Scientist: Which surface does the binder cover on our target, a cupin domain-containing protein from Gaiella sp.?

Colleague: It covers several strands and the loops around them, including two tryptophans and an acidic, proline-rich tail. All the structures and binding outcomes here are computed, not measured.

Scientist: The target, possibly one domain of the full protein, is: MSYKALDADEMNVTWGTFRMVRHELGGTAFGLNQIDFPPYKVGPEHDEMQSGQEEIYYCISGSGTLTIDGDPVELRPGRYILVSPDAKRHPEAGEDGMSFICAGGVPGGVYEPWVPPEE

The starting minibinder is: NPKELTEEEKEELAERLSEKFRYDDIEALSKLISYAERTAKKGRLPSPKTVEEWYEILVELFRKMFFDP

A model of the two together, with the target as the first chain:
């Protein structure tokens, strides 16, 4: 297979919130999720020390905030944010909700793709 | 065989996960716990023998499903 293309509305949406885009397309080299928050949704806080991933967040539509080590950084269409693995971050959607992507890879290392076990 | 969780234990696990991740979507946490139970019973996750082992598995599963792209 030389390529695979899917529209977002052709992908599974896990718990009404996120699309595992890399998994849906069958990629293996880096991670990419799309996350859709309703208005004011607060996402969970975490770092990426266990994975070792650096990540880039990008807002597709709507707006919100990515709080990084306590520093609120605006997420809005056209803005890219690089976050190191050791930073604690959480996203929060504004009044119109927020659709954003998060891409991840391992600096100097190997990305290890993961799939949910079948239930 | 994994330890069977009581409803009280599931509520406690959901609260612990909510506190750890500063995440207030209890319905999503409950769905994660139910998914983990079904999957562990089929041998597709480690087989936790205590509530603490369940918590450790759930933390890892949460990170893999919600955070790691």
């Amino acid at each position: 297979m030389s390529y695979k293309a899917l529209d977002a509305d052709e992908m599974n949406v896990t718990w009404g919130t996120f699309r595992m885009v890399r998994h849906e397309l069958g990629g293996t080299a880096f991670g990419l999720n799309q996350i859709d928050f309703p208005p004011y949704k607060v996402g969970p806080e975490h770092d990426e020390m266990q994975s070792g991933q650096e990540e880039i967040y990008y807002c597709i539509s709507g707006s919100g905030t990515l709080t990084i080590d306590g520093d609120p950084v605006e997420l809005r269409p056209g803005r890219y944010i690089l976050v190191s693995p050791d930073a604690k971050r959480h996203p929060e959607a504004g009044e119109d909700g927020m659709s954003f992507i998060c891409a991840g890879g391992v600096p100097g290392g190997v990305y290890e793709p993961w799939v949910p076990p079948e239930e | 065989n994994p330890k069977e969780l009581t409803e009280e234990e599931k509520e406690e696990l959901a609260e612990r996960l909510s506190e750890k991740f500063r995440y207030d979507d209890i319905e999503a946490l409950s769905k994660l716990i139910s998914y983990a139970e079904r999957t562990a019973k089929k041998g597709r996750l480690p087989s936790p023998k205590t509530v603490e082992e369940w918590y450790e598995i759930l933390v890892e599963l949460f990170r893999k499903m919600f955070f790691d792209p």

Each mutant is made from, and compared with, the parent sequence, our best so far. First come R38Y and T39P in the binder's second helix. R38 forms a salt bridge with target E119, and T39 rests on target P117. Tell me if they compromise binding.

Colleague: Yes, predicted binding is compromised. P39 still meets P117, but Y38 only grazes target E118, and binder Y35 and K42 lose E119. Removing the charge and putting proline in a helix could both loosen the hold on the tail.

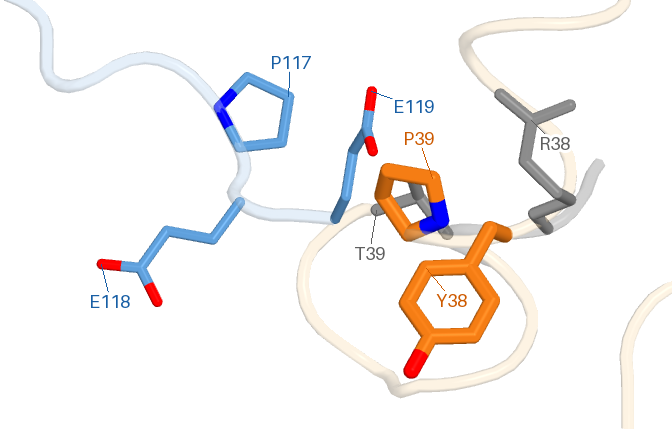
R38Y and T39P beside target P117, E118 and E119, with old side chains gray, new ones orange and target residues blue. In every panel, a dashed line is a polar contact in that particular model; only those that persist from model to model count as bonds in the text.

Scientist: Binder Y23 lies against target K41, G43 and P44, and binder R44 hydrogen-bonds to target E118's backbone. Sort Y23R with R44Y: stronger binder, weaker binder, or no change?

Colleague: Weaker, by prediction. Y44 reaches target P117, but R23 finds no steady partner, and binder F21 and D25 lose their links to target E45 and K41. The ring at 23 may steady that stretch.

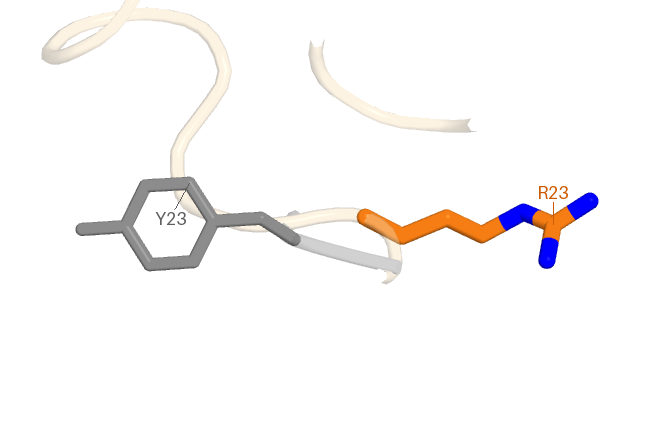
Y23R, with the old binder laid onto the new pose and no target residue near enough to draw.

Scientist: Binder R22 makes a salt bridge with target E45. Does R22N leave the target bound more firmly?

Colleague: No, about as firmly in the model, so the parent sequence stays. N22 merely brushes target G43, P44 and E45, suggesting that the bridge is dispensable.

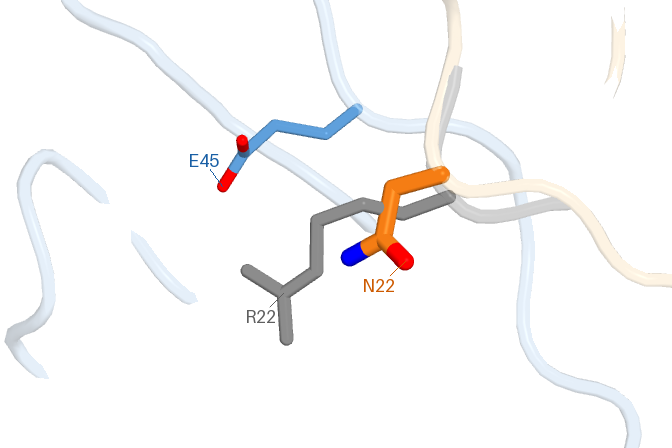
R22N beside target E45.

Scientist: K64, in the binder's third helix, leans on target W114. Tell me if K64E compromises binding.

Colleague: It does, in the prediction. E64 keeps that contact and adds a hydrogen bond to W114, but binder P69 loses target Q53. Another negative charge may suit this acidic surface poorly.

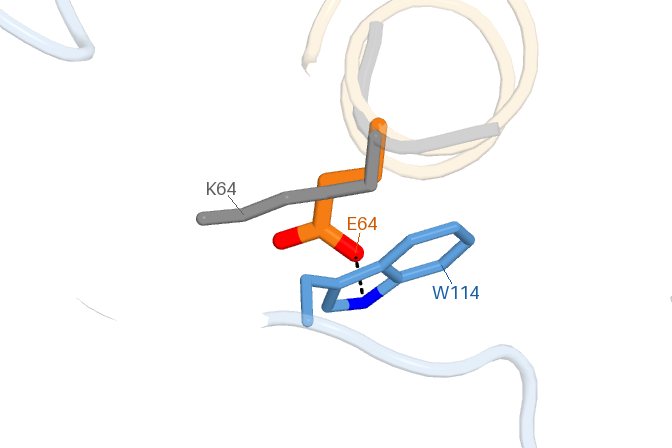
K64E beside target W114.

Scientist: Next are R22K and R44T, replacing the arginines that bind target E45 and the E118 backbone. Stronger, weaker or unchanged?

Colleague: Predicted stronger, so both enter the parent sequence. K22 preserves the salt bridge, while T44 keeps the backbone bond and nestles against target P117 and E118. Binder T39 also gains target E119. Closer packing on the tail may be the reason, though this mutant can't separate the swaps.

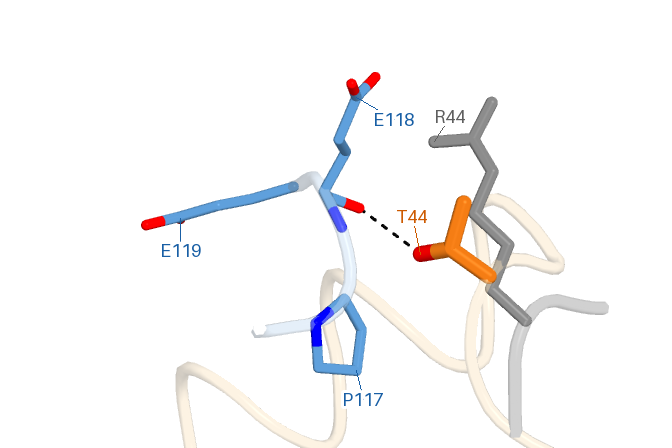
R44T beside target P117, E118 and E119.

Scientist: Binder Y23 covers target K41, G43 and P44, and binder F67 sits on target P44 and H46. Do Y23G and F67Y give a firmer hold?

Colleague: No, the computed hold is looser. Y67 keeps both partners, but G23 has none, and binder F21 again loses its backbone bond to target E45. That points toward the missing ring at 23, without proving it.

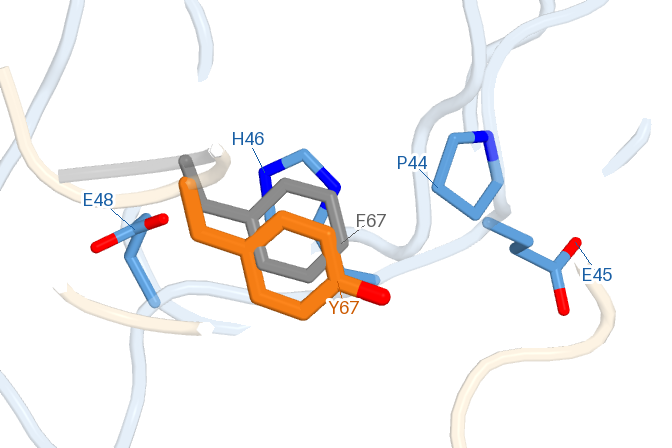
F67Y beside target P44, E45, H46 and E48.

Scientist: Binder L45 just grazes target P117. Does L45M compromise binding?

Colleague: No, predicted binding is intact but no better, so leucine stays. M45 lies more fully against P117, apparently to little benefit.

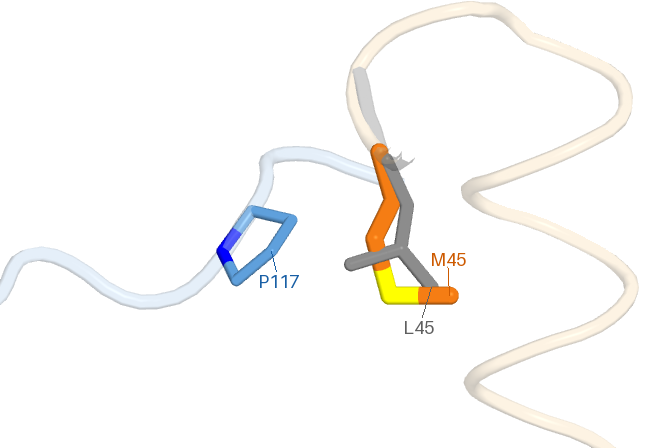
L45M beside target P117.

Scientist: Binder F21 bonds backbone to backbone with target E45, L45 grazes target P117, and D68 sits near the like charge of target E48. Where do you sort F21K, L45W and D68H together?

Colleague: Much weaker, as predicted. No reliable bound arrangement emerges, so contacts can't tell us which swap is responsible.

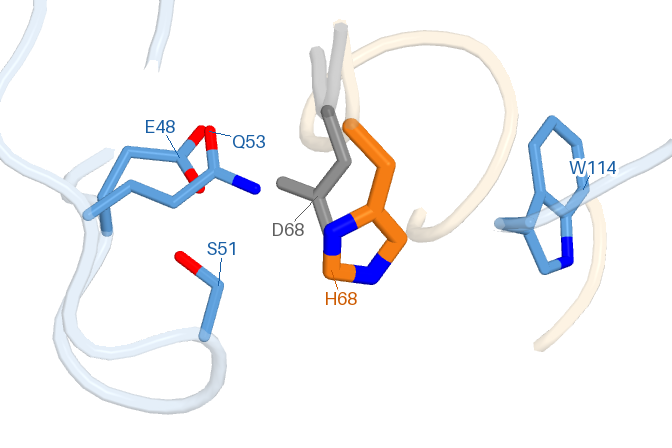
D68H beside target E48, S51, Q53 and W114.

Scientist: Binder K64 touches target W114. The binder's last residue, P69, tucks against target G31, L32, N33, Q53, C102 and A103. Is the target held more firmly with K64F and P69L?

Colleague: No, less firmly in the model. F64 stays on W114, while L69 gives up L32 and Q53 and picks up target E55. Proline's compact ring may fit these strands better, but either swap could matter.

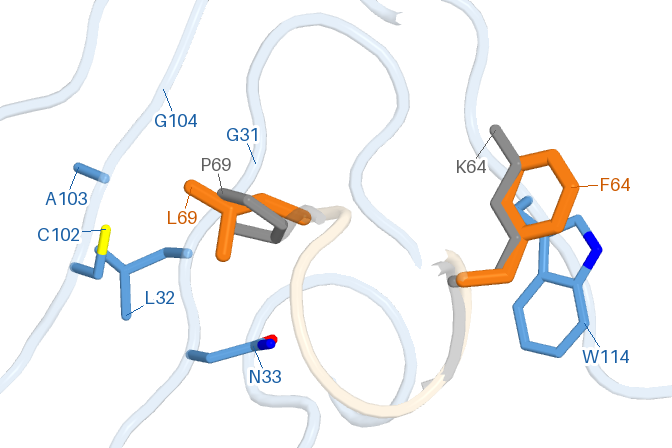
K64F and P69L with target G31, L32, N33, C102, A103, G104 and W114.

Scientist: Binder D25 forms a salt bridge with target K41, and binder F67 rests on target P44 and H46. Tell me if D25W with F67K compromises binding.

Colleague: Yes, severely, in the prediction, which finds no dependable placement. Losing a charge pair and an aromatic contact together is a plausible cause.

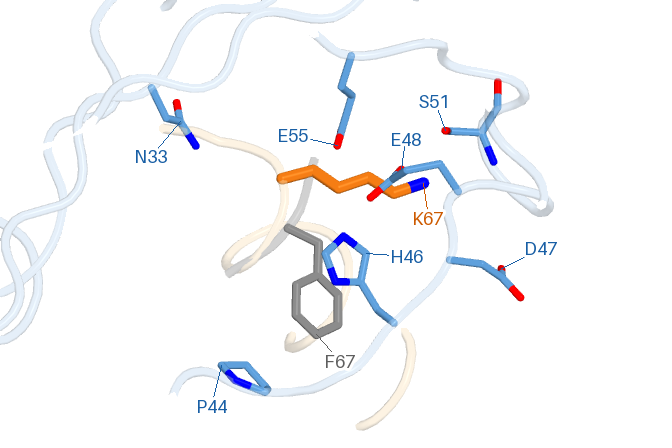
F67K laid onto the earlier pose, near target N33, P44, H46 and E48.

Scientist: E60, in the binder's third helix, only skims target Q50. Which bin does E60F belong in?

Colleague: Stronger binder, by prediction, and it joins the parent sequence. F60 packs against target W114, and binder D68 and P69 gain backbone hydrogen bonds to target N33 and Q53. The swap probably helps by covering the tryptophan and removing a negative charge.

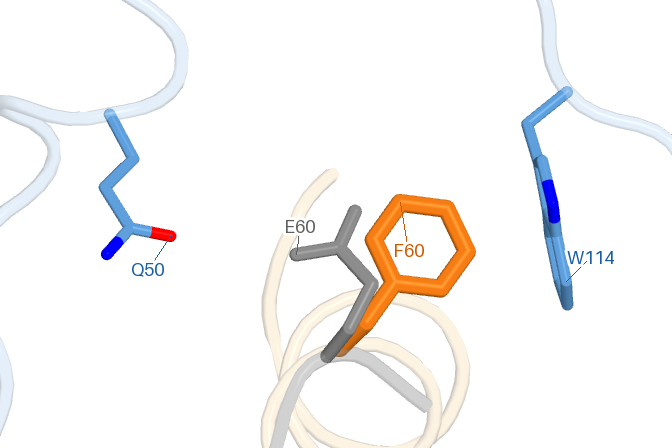
E60F beside target Q50 and W114.

Scientist: Now Y23R, K31Y and D68N. Binder Y23 contacts target K41, G43 and P44, K31 touches target W15, and D68 bonds to target N33 near acidic E48 and E55. Is the hold firmer?

Colleague: No, the modelled hold is far looser. Y31 keeps W15 and N68 hydrogen-bonds to E48, but R23 puts a positive charge near K41, and binder F21 and K22 lose contacts with target E45. Disruption around 23 may contribute.

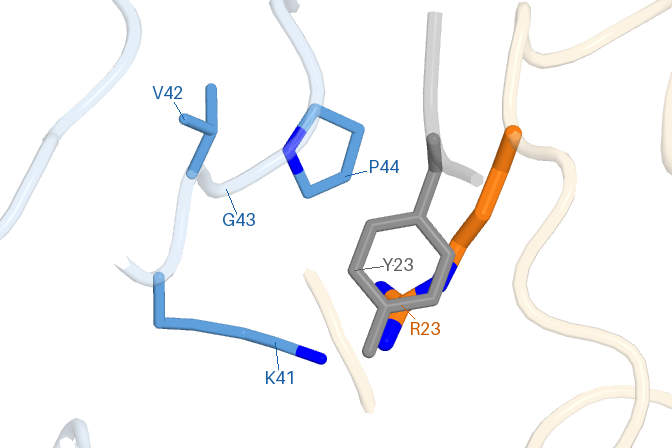
Y23R beside target K41, V42, G43 and P44.

Scientist: Binder T44 lies against target P117 and E118. Does going back with T44R compromise binding?

Colleague: Yes, predicted binding falls sharply. R44 keeps the E118 backbone bond but loses the packing. Binder Y35 also loses packing on target W15 and P117, and binder T39 on target E119. Threonine seems to help its neighbours seat the tail.

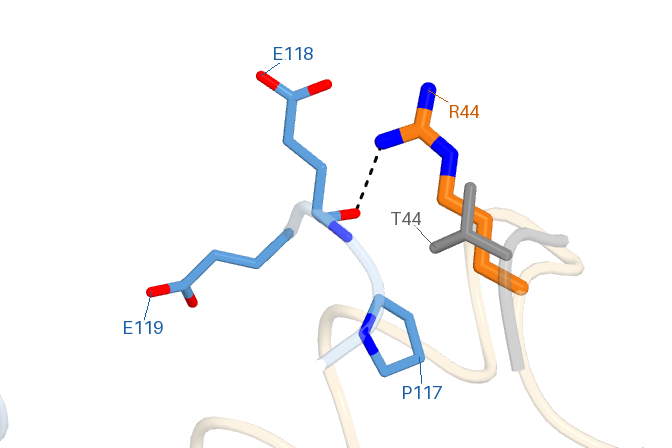
T44R beside target P117, E118 and E119.

Scientist: Binder A28 has no steady partner, F66 touches target W15, and D68 bonds to target N33. Sort the combination A28K, F66M and D68E.

Colleague: Predicted stronger, and the parent sequence takes all three. K28 lies along W15 and hydrogen-bonds to its backbone, despite target K41's positive charge nearby. M66 keeps W15, and E68 keeps N33 while touching target E48, although binder T44 loses its packing on target E118. The added contacts may explain the gain, but no single swap can be credited.

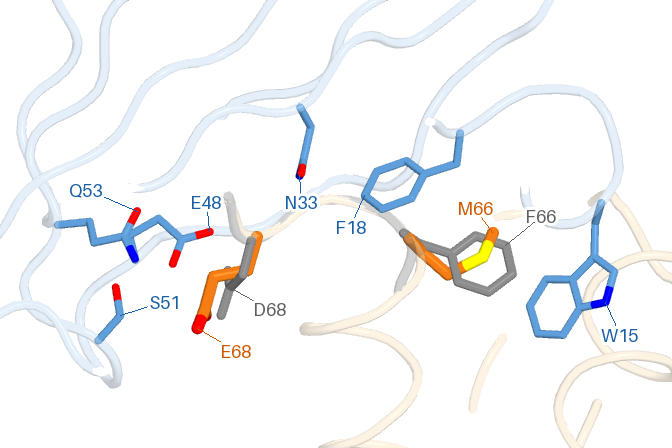
F66M and D68E with target W15, F18, N33, E48, S51 and Q53.

Scientist: Binder F67 packs against target P44 and H46 and makes a backbone bond to target N33. Does F67V bind more firmly?

Colleague: No, far less firmly by prediction, with no trustworthy bound structure. Valine is hydrophobic too, but probably too short to replace the ring.

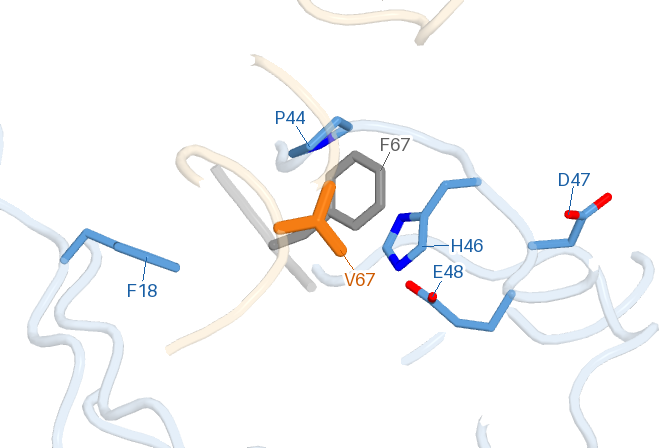
F67V laid onto the earlier pose, near target F18, P44, H46, D47 and E48.

Scientist: Binder F60 touches target W114, M65 touches target W15 and W114, and F67 sits on target P44 and H46. Tell me if F60Y, M65R and F67Y compromise binding.

Colleague: Yes, heavily, in the model, and the binder's position becomes uncertain. All three add polar groups at nonpolar contacts, which may be costly.

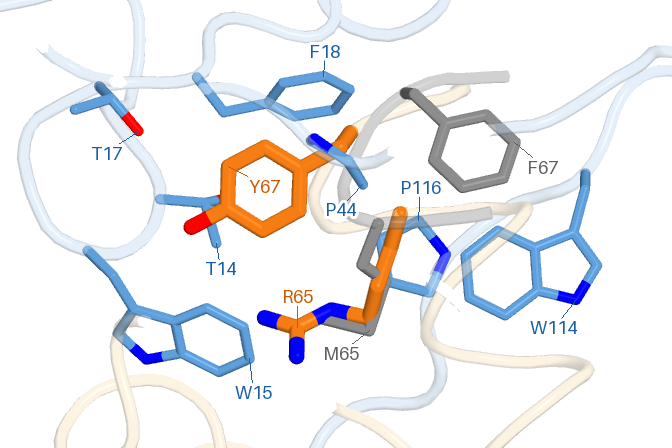
M65R and F67Y laid onto the earlier pose, near target W15, F18, P44 and W114.

Scientist: Binder K28 holds target W15, K64 meets target W114, and P69 sits against the target's strands. Which bin for K28Q, K64V and P69L?

Colleague: Much weaker, as computed. Q28 and V64 keep their tryptophans, but L69 again lacks target L32 and Q53, and binder K31 and Y35 lose W15. The fit seems to shift at several places, and the cause remains unclear.

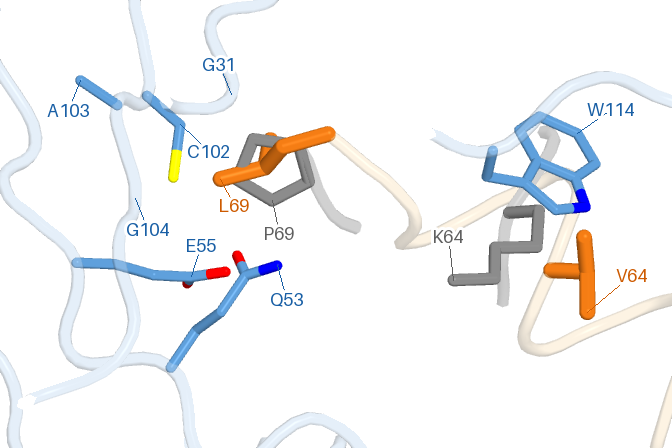
K64V and P69L with target G31, Q53, E55, C102, A103, G104 and W114.

Scientist: Binder Y23 rests on target P44, F60 on target W114, and E68 contacts target N33 and E48. Do Y23L, F60Y and E68L tighten the hold?

Colleague: No, the predicted hold is far weaker. With no convincing placement, there are no contacts to explain it.

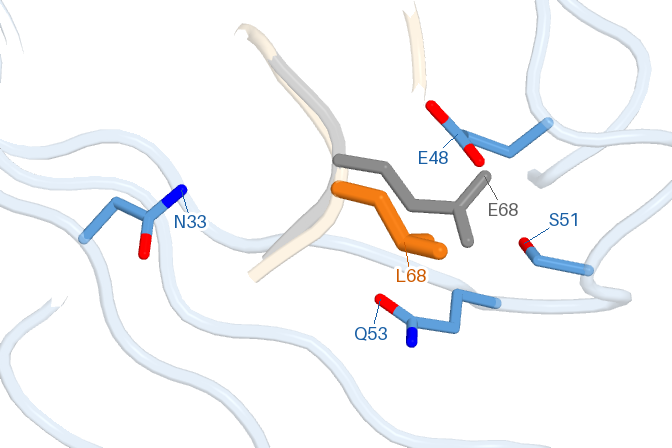
E68L beside target N33, E48, S51 and Q53.

Scientist: Do Y23I and K64F, replacing the side chains on target P44 and W114, compromise binding?

Colleague: Yes, greatly, by prediction, and the complex is again poorly defined. Both positions have featured in weaker predictions before, so either might contribute.

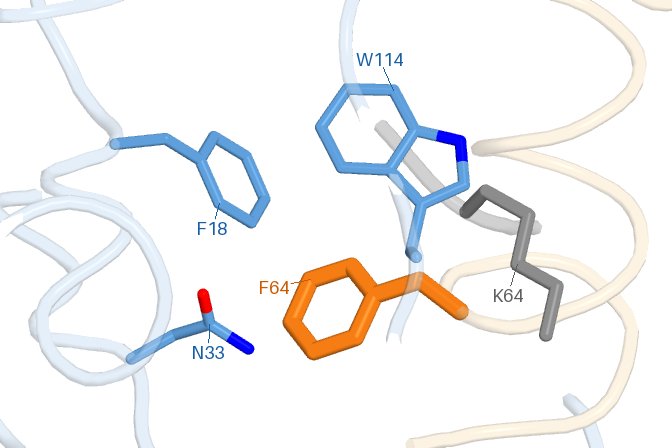
K64F with target F18, N33 and W114.

Scientist: Which design comes out best overall?

Colleague: The one carrying R22K, A28K, R44T, E60F, F66M and D68E. Its interface is confidently modelled, and it is predicted to bind far better than the starting design: NPKELTEEEKEELAERLSEKFKYDDIEKLSKLISYAERTAKKGTLPSPKTVEEWYEILVFLFRKMMFEP

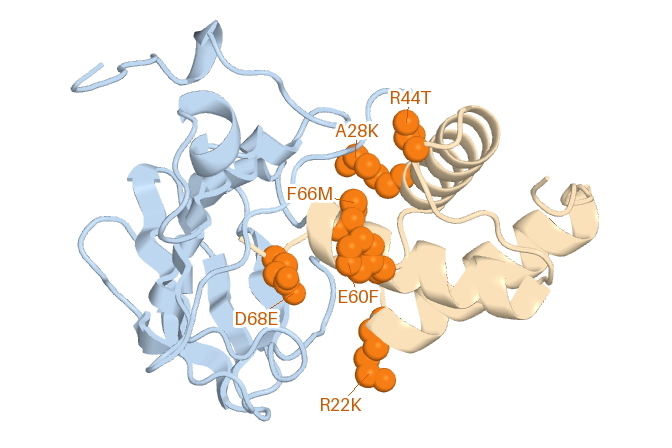
The final complex, with the target pale blue, the binder pale orange and side chains that differ from the start as orange spheres.

Scientist: So what does this target want from a binder?

Colleague: The predictions favor covering both target tryptophans with nonpolar groups or long lysine chains: binder K28, K31, L32, Y35, M65 and M66 on W15, and F60, L61, K64 and M65 on W114. They favor aromatic rings at binder 23 and 67 against target P44, and a terminal proline against the strands. The target's tail is held by binder Y35, R38, T39 and K42, with threonine preferred to arginine at 44.

Single swaps give the clearest guidance: choose phenylalanine over glutamate at binder 60, and avoid glutamate at 64, arginine at 44 and valine at 67. Binder 22 and 45 tolerate some change. The predictions also disfavor replacing binder Y23 or P69, though those swaps always come with others.